# Swapping nanobody side chains against a MerR family regulator

The nanobody covered a helical surface of a MerR family transcriptional regulator from Actinomycetes, where arginines and acidic residues bordered a patch of leucine and valine. All structures and binding effects here were computed, and none was measured.

Target sequence: MTTVYALAVPARLSLDRFARQANLHPVMVRRYVALGLLDCSRDAAGELWFSPAAVRRVARVQRLHTDLSLNYTAIGLVMDLLDRVDELESALRRSQARGHEPADPEVPGSAA

Starting nanobody: EVQLVESGGGLVQAGGSLRLSCVASGILPITSILAWYRQPPGNERDWVATIVLGIKGYADSVKGRFTVSRDNAKNTLYLQMNSLEPEDTATYYCWDFDRDIWGQGTLVTVSS

In silico complex, binder last:
């Protein structure tokens, strides 16, 4: 009788804890999941689990809905586009950093 | 650490115009959700406008009179205020949602 259950998902939140941290009623959390705005995982017992990072994503959804008067379908699209822009901007910064390195074949700090 | 500094406030007659600026001391991602809020004397802060990637939203009280915009090259957020009314009198603040930082504010006074 030494079977050990290893939970392989550190730093995850239950529905109730996630709802409290996101300041959102658990019913609305489930609605966001159903609308595809919020990802979660489900264990064998059927319990929902959420990443702590998703608390901030929920807050972004709420700002887009409230401030920009976007319906949830549009918010899903906007969130995907924002993610893609962030990826491209990061890639651009990496490309520019490489282009701004000293170009001398005999790098002055080669001993470095 | 990024700091936000508002400027452009002052005294203006009703029907006049002002343009507020909010300069960031560091580079803000172009995907940042940026907003203007205002605090009328003796009242709580009220939302005015939000911008993210050129998508703009406005409070009903300012729609058609105020325009939010952003110049990414100058790292600056703007609020163009036209057809000003005495009820627009307030301290105006810029806000970066993603970093949860506020500027120190710039006072706008609209006289009749």
């Amino acid at each position: 009788m030494t079977t050990v259950y290893a939970l392989a998902v550190p730093a995850r939140l239950s529905l109730d804890r996630f709802a409290r941290q996101a300041n959102l009623h658990p019913v609305m959390v489930r609605r966001y999941v159903a609308l595809g705005l919020l990802d979660c995982s489900r264990d064998a017992a059927g319990e929902l689990w959420f990443s702590p990072a998703a608390v901030r994503r929920v807050a972004r959804v709420q700002r887009l809905h409230t401030d920009l008067s976007l319906n949830y379908t549009a918010i899903g699209l906007v969130m995907d586009l924002l993610d893609r822009v962030d990826e491209l901007e990061s890639a651009l910064r990496r490309s520019q950093a490489r282009g701004h390195e000293p170009a001398d074949p005999e790098v002055p700090g080669s001993a470095a | 650490e990024v700091q936000l500094v508002e400027s452009g406030g002052g005294l203006v007659q009703a029907g006049g115009s002002l343009r507020l600026s909010c300069v960031a001391s560091g580079i803000l991602p172009i995907t940042s959700i940026l907003a203007w809020y205002r605090q009328p004397p003796g009242n709580e802060r009220d939302w005015v406008a939000t911008i993210v990637l050129g998508i703009k939203g406005y409070a009903d009280s300012v729609k058609g009179r105020f325009t939010v915009s952003r110049d990414n090259a100058k790292n600056t957020l703007y609020l163009q205020m036209n057809s000003l009314e005495p009820e627009d009198t307030a301290t105006y603040y810029c806000w970066d949602f993603d970093r949860d930082i506020w500027g120190q504010g710039t006072l706008v006074t609209v006289s009749s």

Residues were numbered sequentially along each chain, without an antibody numbering scheme. Each trial made two swaps in the incumbent, the best design so far. Swapped residues always belonged to the binder, and the residues they touched to the target.

## 1. K56T and D100N

K56 in CDR2 grazed the target's L68, while D100 in CDR3 had no steady partner. Predicted affinity fell far below the incumbent's. The variant could not be placed reliably, and such sparse original contacts did not explain why.

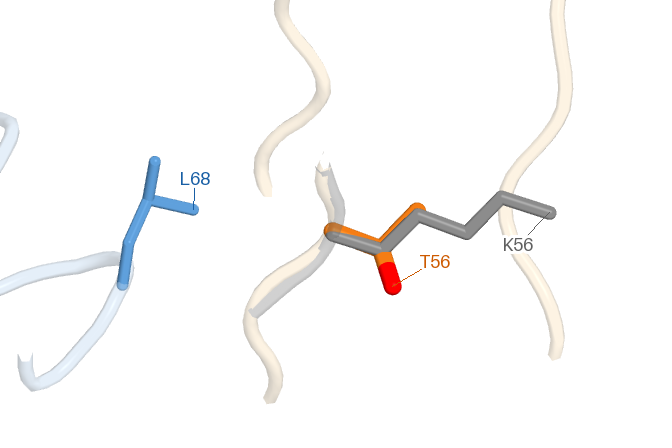
K56T near target L68, with old side chains gray, new ones orange and target residues blue. Only one of the repeated predictions is pictured each time, with dashes for its possible hydrogen bonds; a bond that most other predictions lack is treated as absent in the text.

## 2. L28I and G57F

L28 in CDR1 made no lasting contact, and G57 in CDR2 brushed the target's D67 and L68. The predicted consequence was weakened binding. F57 reached L70, A74 and V78, but the binder shifted, gaining some contacts while its T31 lost both hydrogen bonds and its I30 left the target's V85. The new packing may not have repaid those losses.

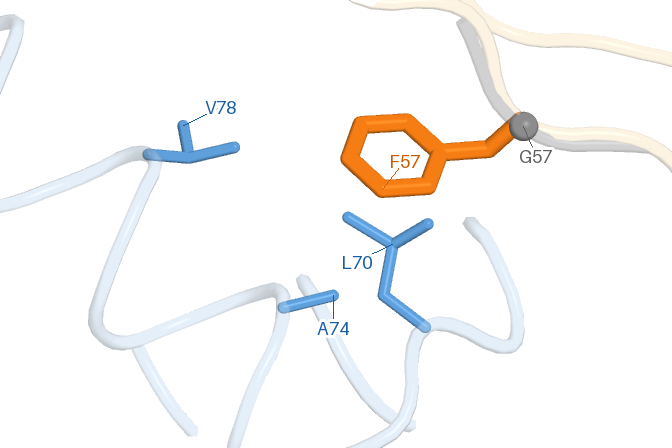
G57F with target L70, A74 and V78.

## 3. I55R and D98S

I55 in CDR2 rested on the target's L68 and V78, and D98 in CDR3 formed salt bridges with R56 and R60. These swaps probably left the binder holding far less tightly, the prediction said. No dependable pose emerged. Putting a charge against hydrophobic residues and removing the arginines' partner could each have hurt.

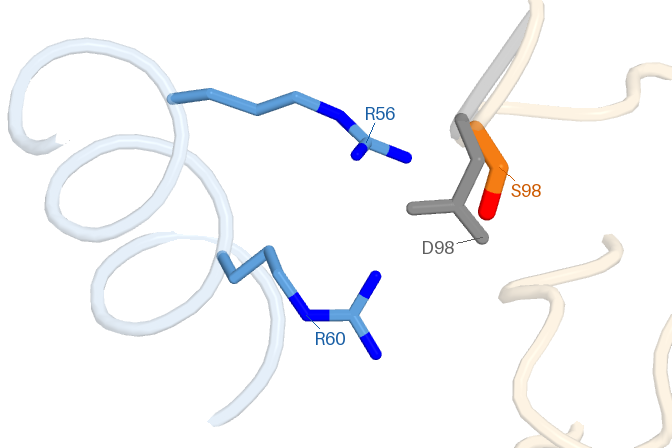
D98S with target R56 and R60.

## 4. P29S and G57V

P29 in CDR1 skimmed the target's E89, as G57 did D67 and L68. When modeled, the swaps appeared to impair binding severely. The pose became uncertain. Proline restricts a backbone and glycine frees it, so altered loop shapes were one possible cause.

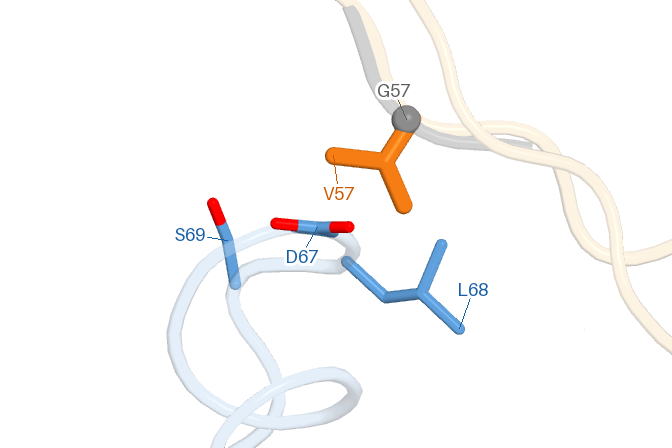
G57V with target D67, L68 and S69.

## 5. T50S and D98G

T50 in CDR2 hydrogen-bonded to the target's D67 and lay against D67 and L68, while D98 paired with the two arginines. The variant's predicted binding was judged far worse, with no trustworthy pose. Serine kept a hydroxyl but gave up a methyl, and glycine removed the charge, which was perhaps the larger loss.

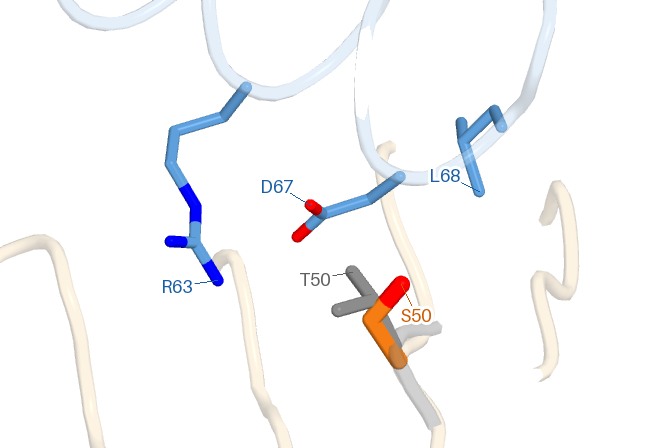
T50S with target R63, D67 and L68.

## 6. F97Y and D98Y

In CDR3, F97 lay across the target's A59, R60 and R63, next to the salt bridges of D98. Computed affinity declined steeply, and the model found no convincing placement. Two tyrosines may have crowded the site, and neither offered the arginines a negative charge.

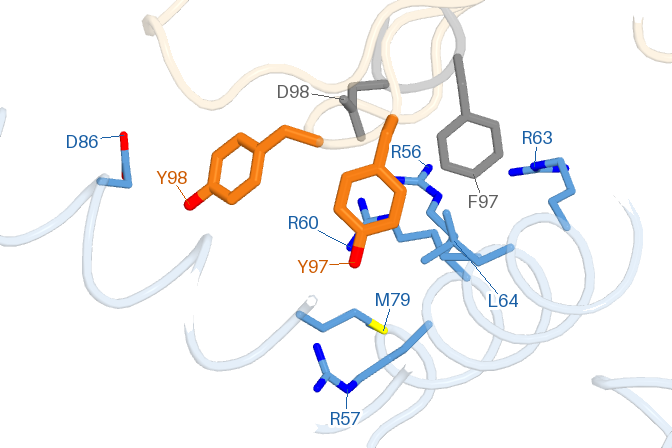
F97Y and D98Y amid target residues including R56, R60 and R63.

## 7. I30P and T31G

In CDR1, I30 touched the target's V85. T31 nestled against L82, V85 and D86, hydrogen-bonded to D86, and made a backbone hydrogen bond to R60. The expected result was greatly weakened binding. No pose was credible, possibly because glycine lacked threonine's hydroxyl and methyl while proline constrained the loop.

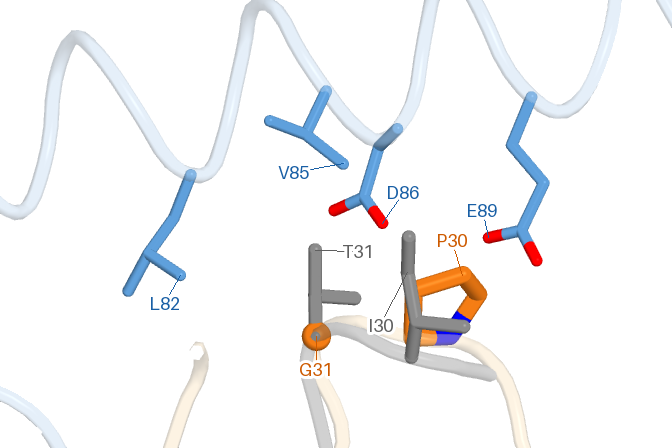
I30P and T31G with target L82, V85, D86 and E89.

## 8. Y58V and F97L

Y58 in CDR2 only brushed the target's D67, and F97 covered A59, R60 and R63. By prediction, these swaps left the binder holding more tightly, and the variant became the incumbent.

V58 still just reached D67, L97 kept A59 and R63, and the binder's framework W47 gained a hydrogen bond to D67. Smaller side chains may have let the binder seat better, though neither swap could be credited alone.

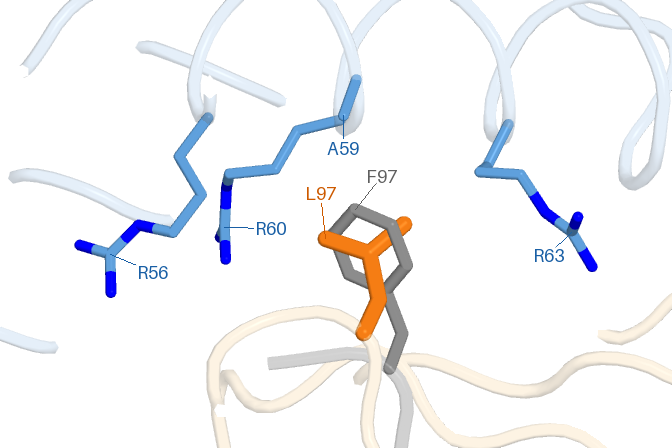
F97L with target R56, A59, R60 and R63.

## 9. I33F and A35F

In CDR1, I33 leaned on the target's R60, and A35 scarcely reached R63. In the model, the swaps appeared to enhance binding, and both were carried forward.

F33 spanned R60, L64 and L82, and F35 settled against R63. The binder's I55 lost the target's V78, and its L97 lost R63. Together the rings plausibly filled spare room, since flat aromatic faces suit both leucines and arginine side chains.

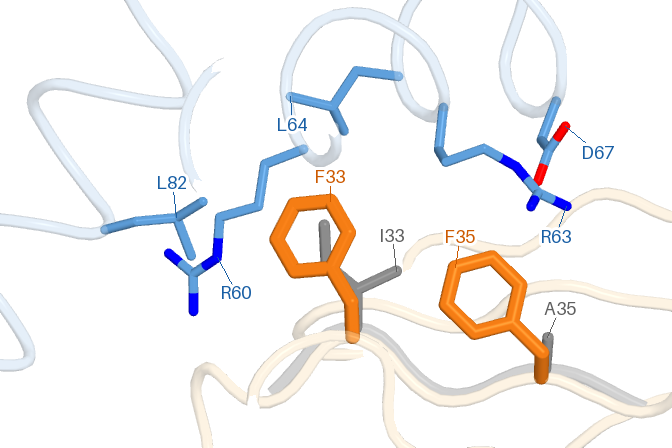
I33F and A35F with target R60, R63, L64, D67 and L82.

## 10. I55V and L97F

I55 now rested on the target's L68, and L97 on A59. Against the incumbent, predicted binding was judged far worse. V55 kept L68, while F97 touched R56, A59 and R60 and made a backbone hydrogen bond to R56. However, the binder's T31 lost its backbone bond to R60, so the restored ring may have disturbed CDR1.

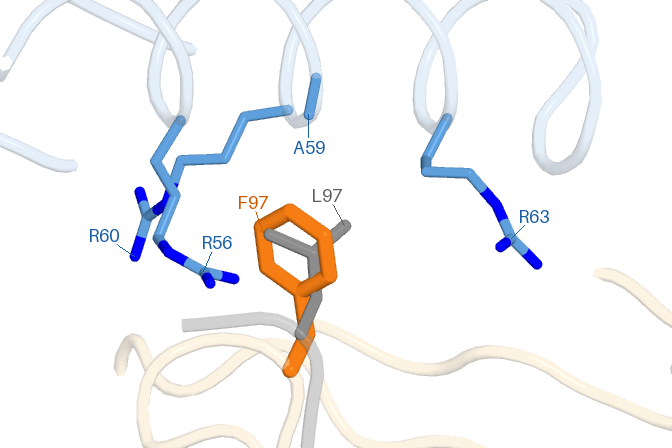
L97F with target R56, A59, R60 and R63.

## 11. T31V and F33G

T31 bonded to the target's R60 and D86, and F33 covered R60, L64 and L82. Predicted affinity dropped sharply, and no reliable pose remained. Valine matched threonine's shape without its hydroxyl, and glycine removed the ring, so both polar and hydrophobic contacts were probably sacrificed.

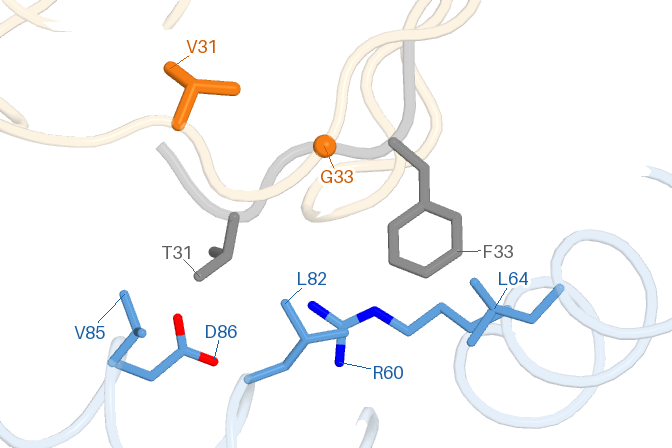
T31V and F33G with target R60, L64, L82, V85 and D86.

## 12. T31P and I55L

T31 held its two hydrogen bonds, to the target's R60 and D86, and I55 touched L68. The computed consequence was much weaker binding, with the placement in doubt. Leucine was a mild change, whereas proline has neither a hydroxyl nor a backbone NH, making it the likelier cause.

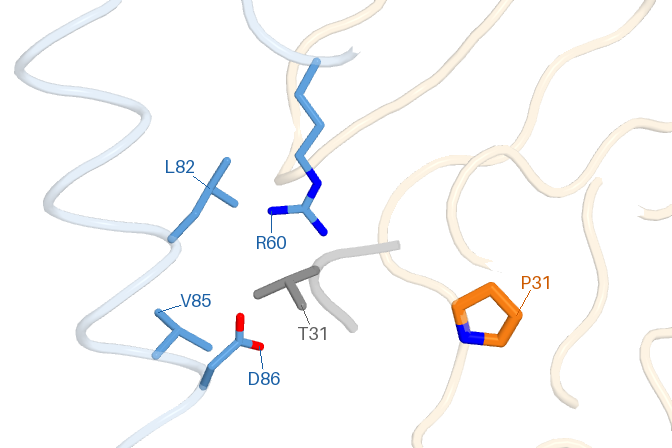
T31P with target R60, L82, V85 and D86.

## 13. G57D and L97Y

G57 lay just within reach of the target's D67 and L68, and L97 sat on A59. These swaps were expected to leave the binder attached far less tightly. No pose could be trusted. Any side chain at 57 may have been awkward, especially an acid near D67, and tyrosine added bulk at 97.

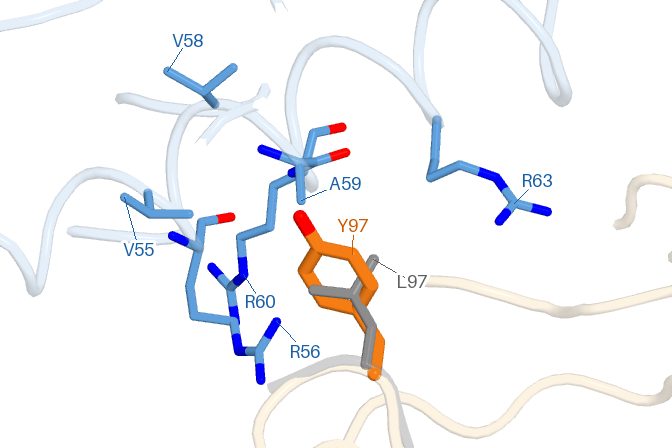
L97Y amid target residues including A59, R60 and R63.

## 14. F35P and L97W

F35 pressed against the target's R63, and L97 against A59. Modeling suggested severely impaired binding. W97 spread over A59, R60 and R63, but P35 hardly reached R63, and the binder's F33 lost the target's L82. Proline may have distorted its strand, or tryptophan may have displaced its neighbors.

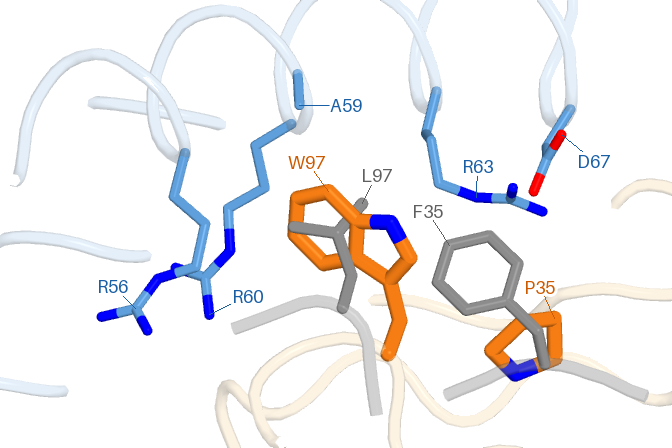
F35P and L97W with target R56, A59, R60, R63 and D67.

## 15. I55V and W95F

I55 contacted the target's L68, while W95 in CDR3 by now only grazed R63. Predicted binding was judged about equivalent, and the incumbent stayed. V55 kept L68, F95 had no steady partner, and the binder's L97 picked up the target's R60. Valine's apparent acceptability here pointed toward L97F in trial 10, without proving it responsible.

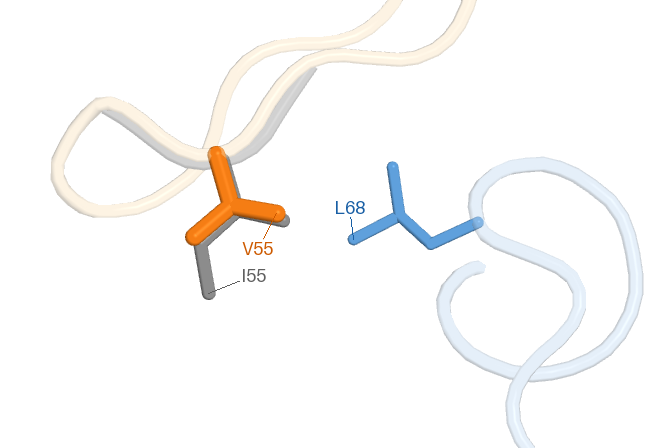
I55V with target L68.

## 16. T31S and D98I

T31 sat among the target's L82, V85 and D86, and D98 now had one salt bridge, to R60. Computed affinity fell a long way, and the pose was unresolved. Serine retained the hydroxyl, so the missing methyl or the lost charge at 98 may have been to blame.

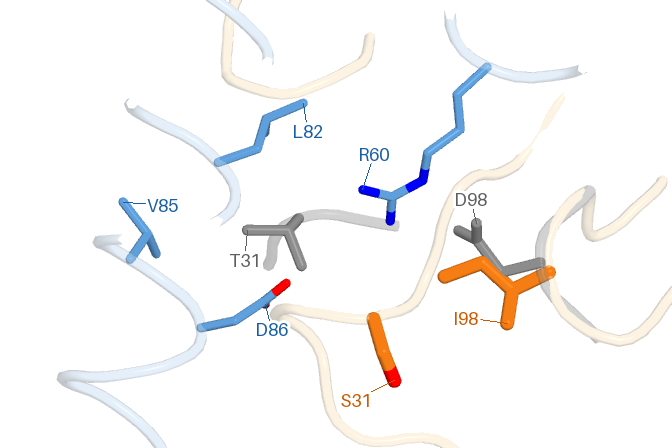
T31S and D98I with target R60, L82, V85 and D86.

## 17. F35V and D98A

F35 lay on the target's R63, and D98 paired with R60. The predicted effect was greatly weakened binding. In a different pose, V35 had no lasting contact, and A98 made a backbone hydrogen bond to R60. That bond seemed a poor substitute for a salt bridge and a ring's packing.

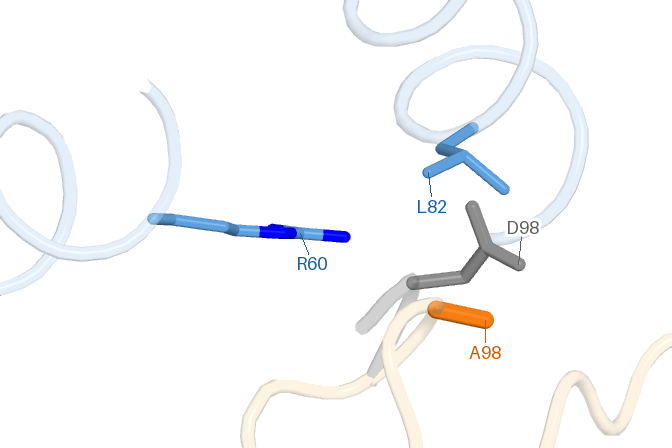
D98A with target R60 and L82.

## 18. F33W and F35L

F33 bridged the target's R60, L64 and L82, and F35 covered R63. The prediction left the binder holding much less tightly. W33 kept its partners and added R63, which L35 also touched. Despite further gains elsewhere, the binder's T31 lost its backbone bond to R60, perhaps because the larger ring nudged CDR1 aside.

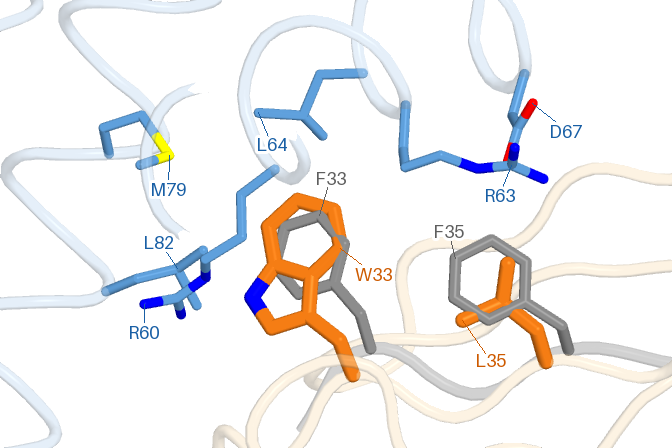
F33W and F35L amid target residues including R60, R63, L64 and L82.

## 19. S32N and F35M

S32 in CDR1 lightly touched the target's R60, and F35 rested on R63. As modeled, the swaps appeared to damage binding badly, leaving no convincing pose. Flexible methionine may have replaced the flat ring poorly, though asparagine's share was unknown.

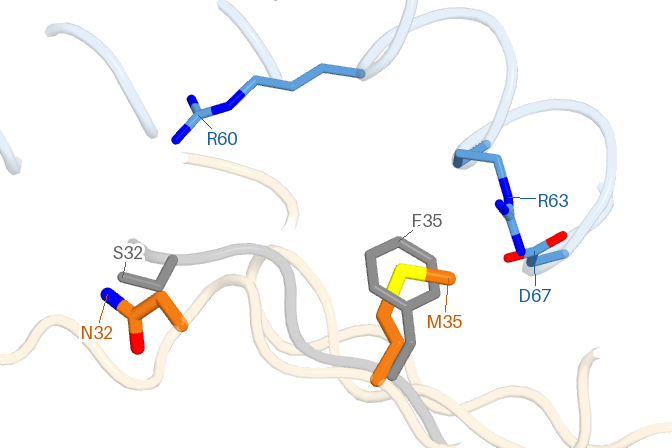
S32N and F35M with target R60, R63 and D67.

## What this target wanted

The best design came from trial 9. It carried I33F, A35F, Y58V and F97L, had a confidently modeled interface, and was predicted to bind better than the start.

Final sequence: EVQLVESGGGLVQAGGSLRLSCVASGILPITSFLFWYRQPPGNERDWVATIVLGIKGVADSVKGRFTVSRDNAKNTLYLQMNSLEPEDTATYYCWDLDRDIWGQGTLVTVSS

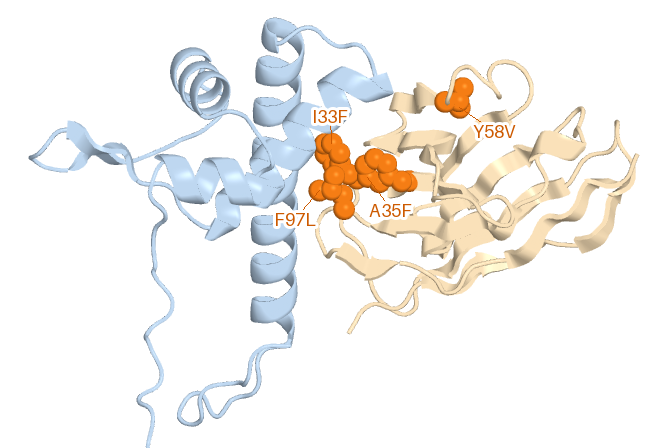
The final complex, target pale blue and binder pale orange, with side chains that differ from the start as orange spheres.

The predictions favored a hydrophobic core with polar anchors. On the binder, that meant phenylalanine at 33 against the target's R60, L64 and L82, phenylalanine at 35 against R63, and leucine at 97 against A59. The binder's aliphatic I30, V52, L53 and I55 covered the target's V85, L82 and L68.

The anchors were the binder's T31, bonded to the target's D86 and R60, and its D98 and D100, paired with R60 and R56 respectively. Its Y37 hydrogen-bonded to R63, and its W47 and T50 to D67.

Because swaps came in pairs, individual preferences remained inferences. Still, the predictions argued against replacing the binder's T31, F35 or G57, removing the charge at 98, changing the size of F33, or returning an aromatic to 97. Extra contacts did not ensure better predicted binding, particularly when T31 lost its backbone bond.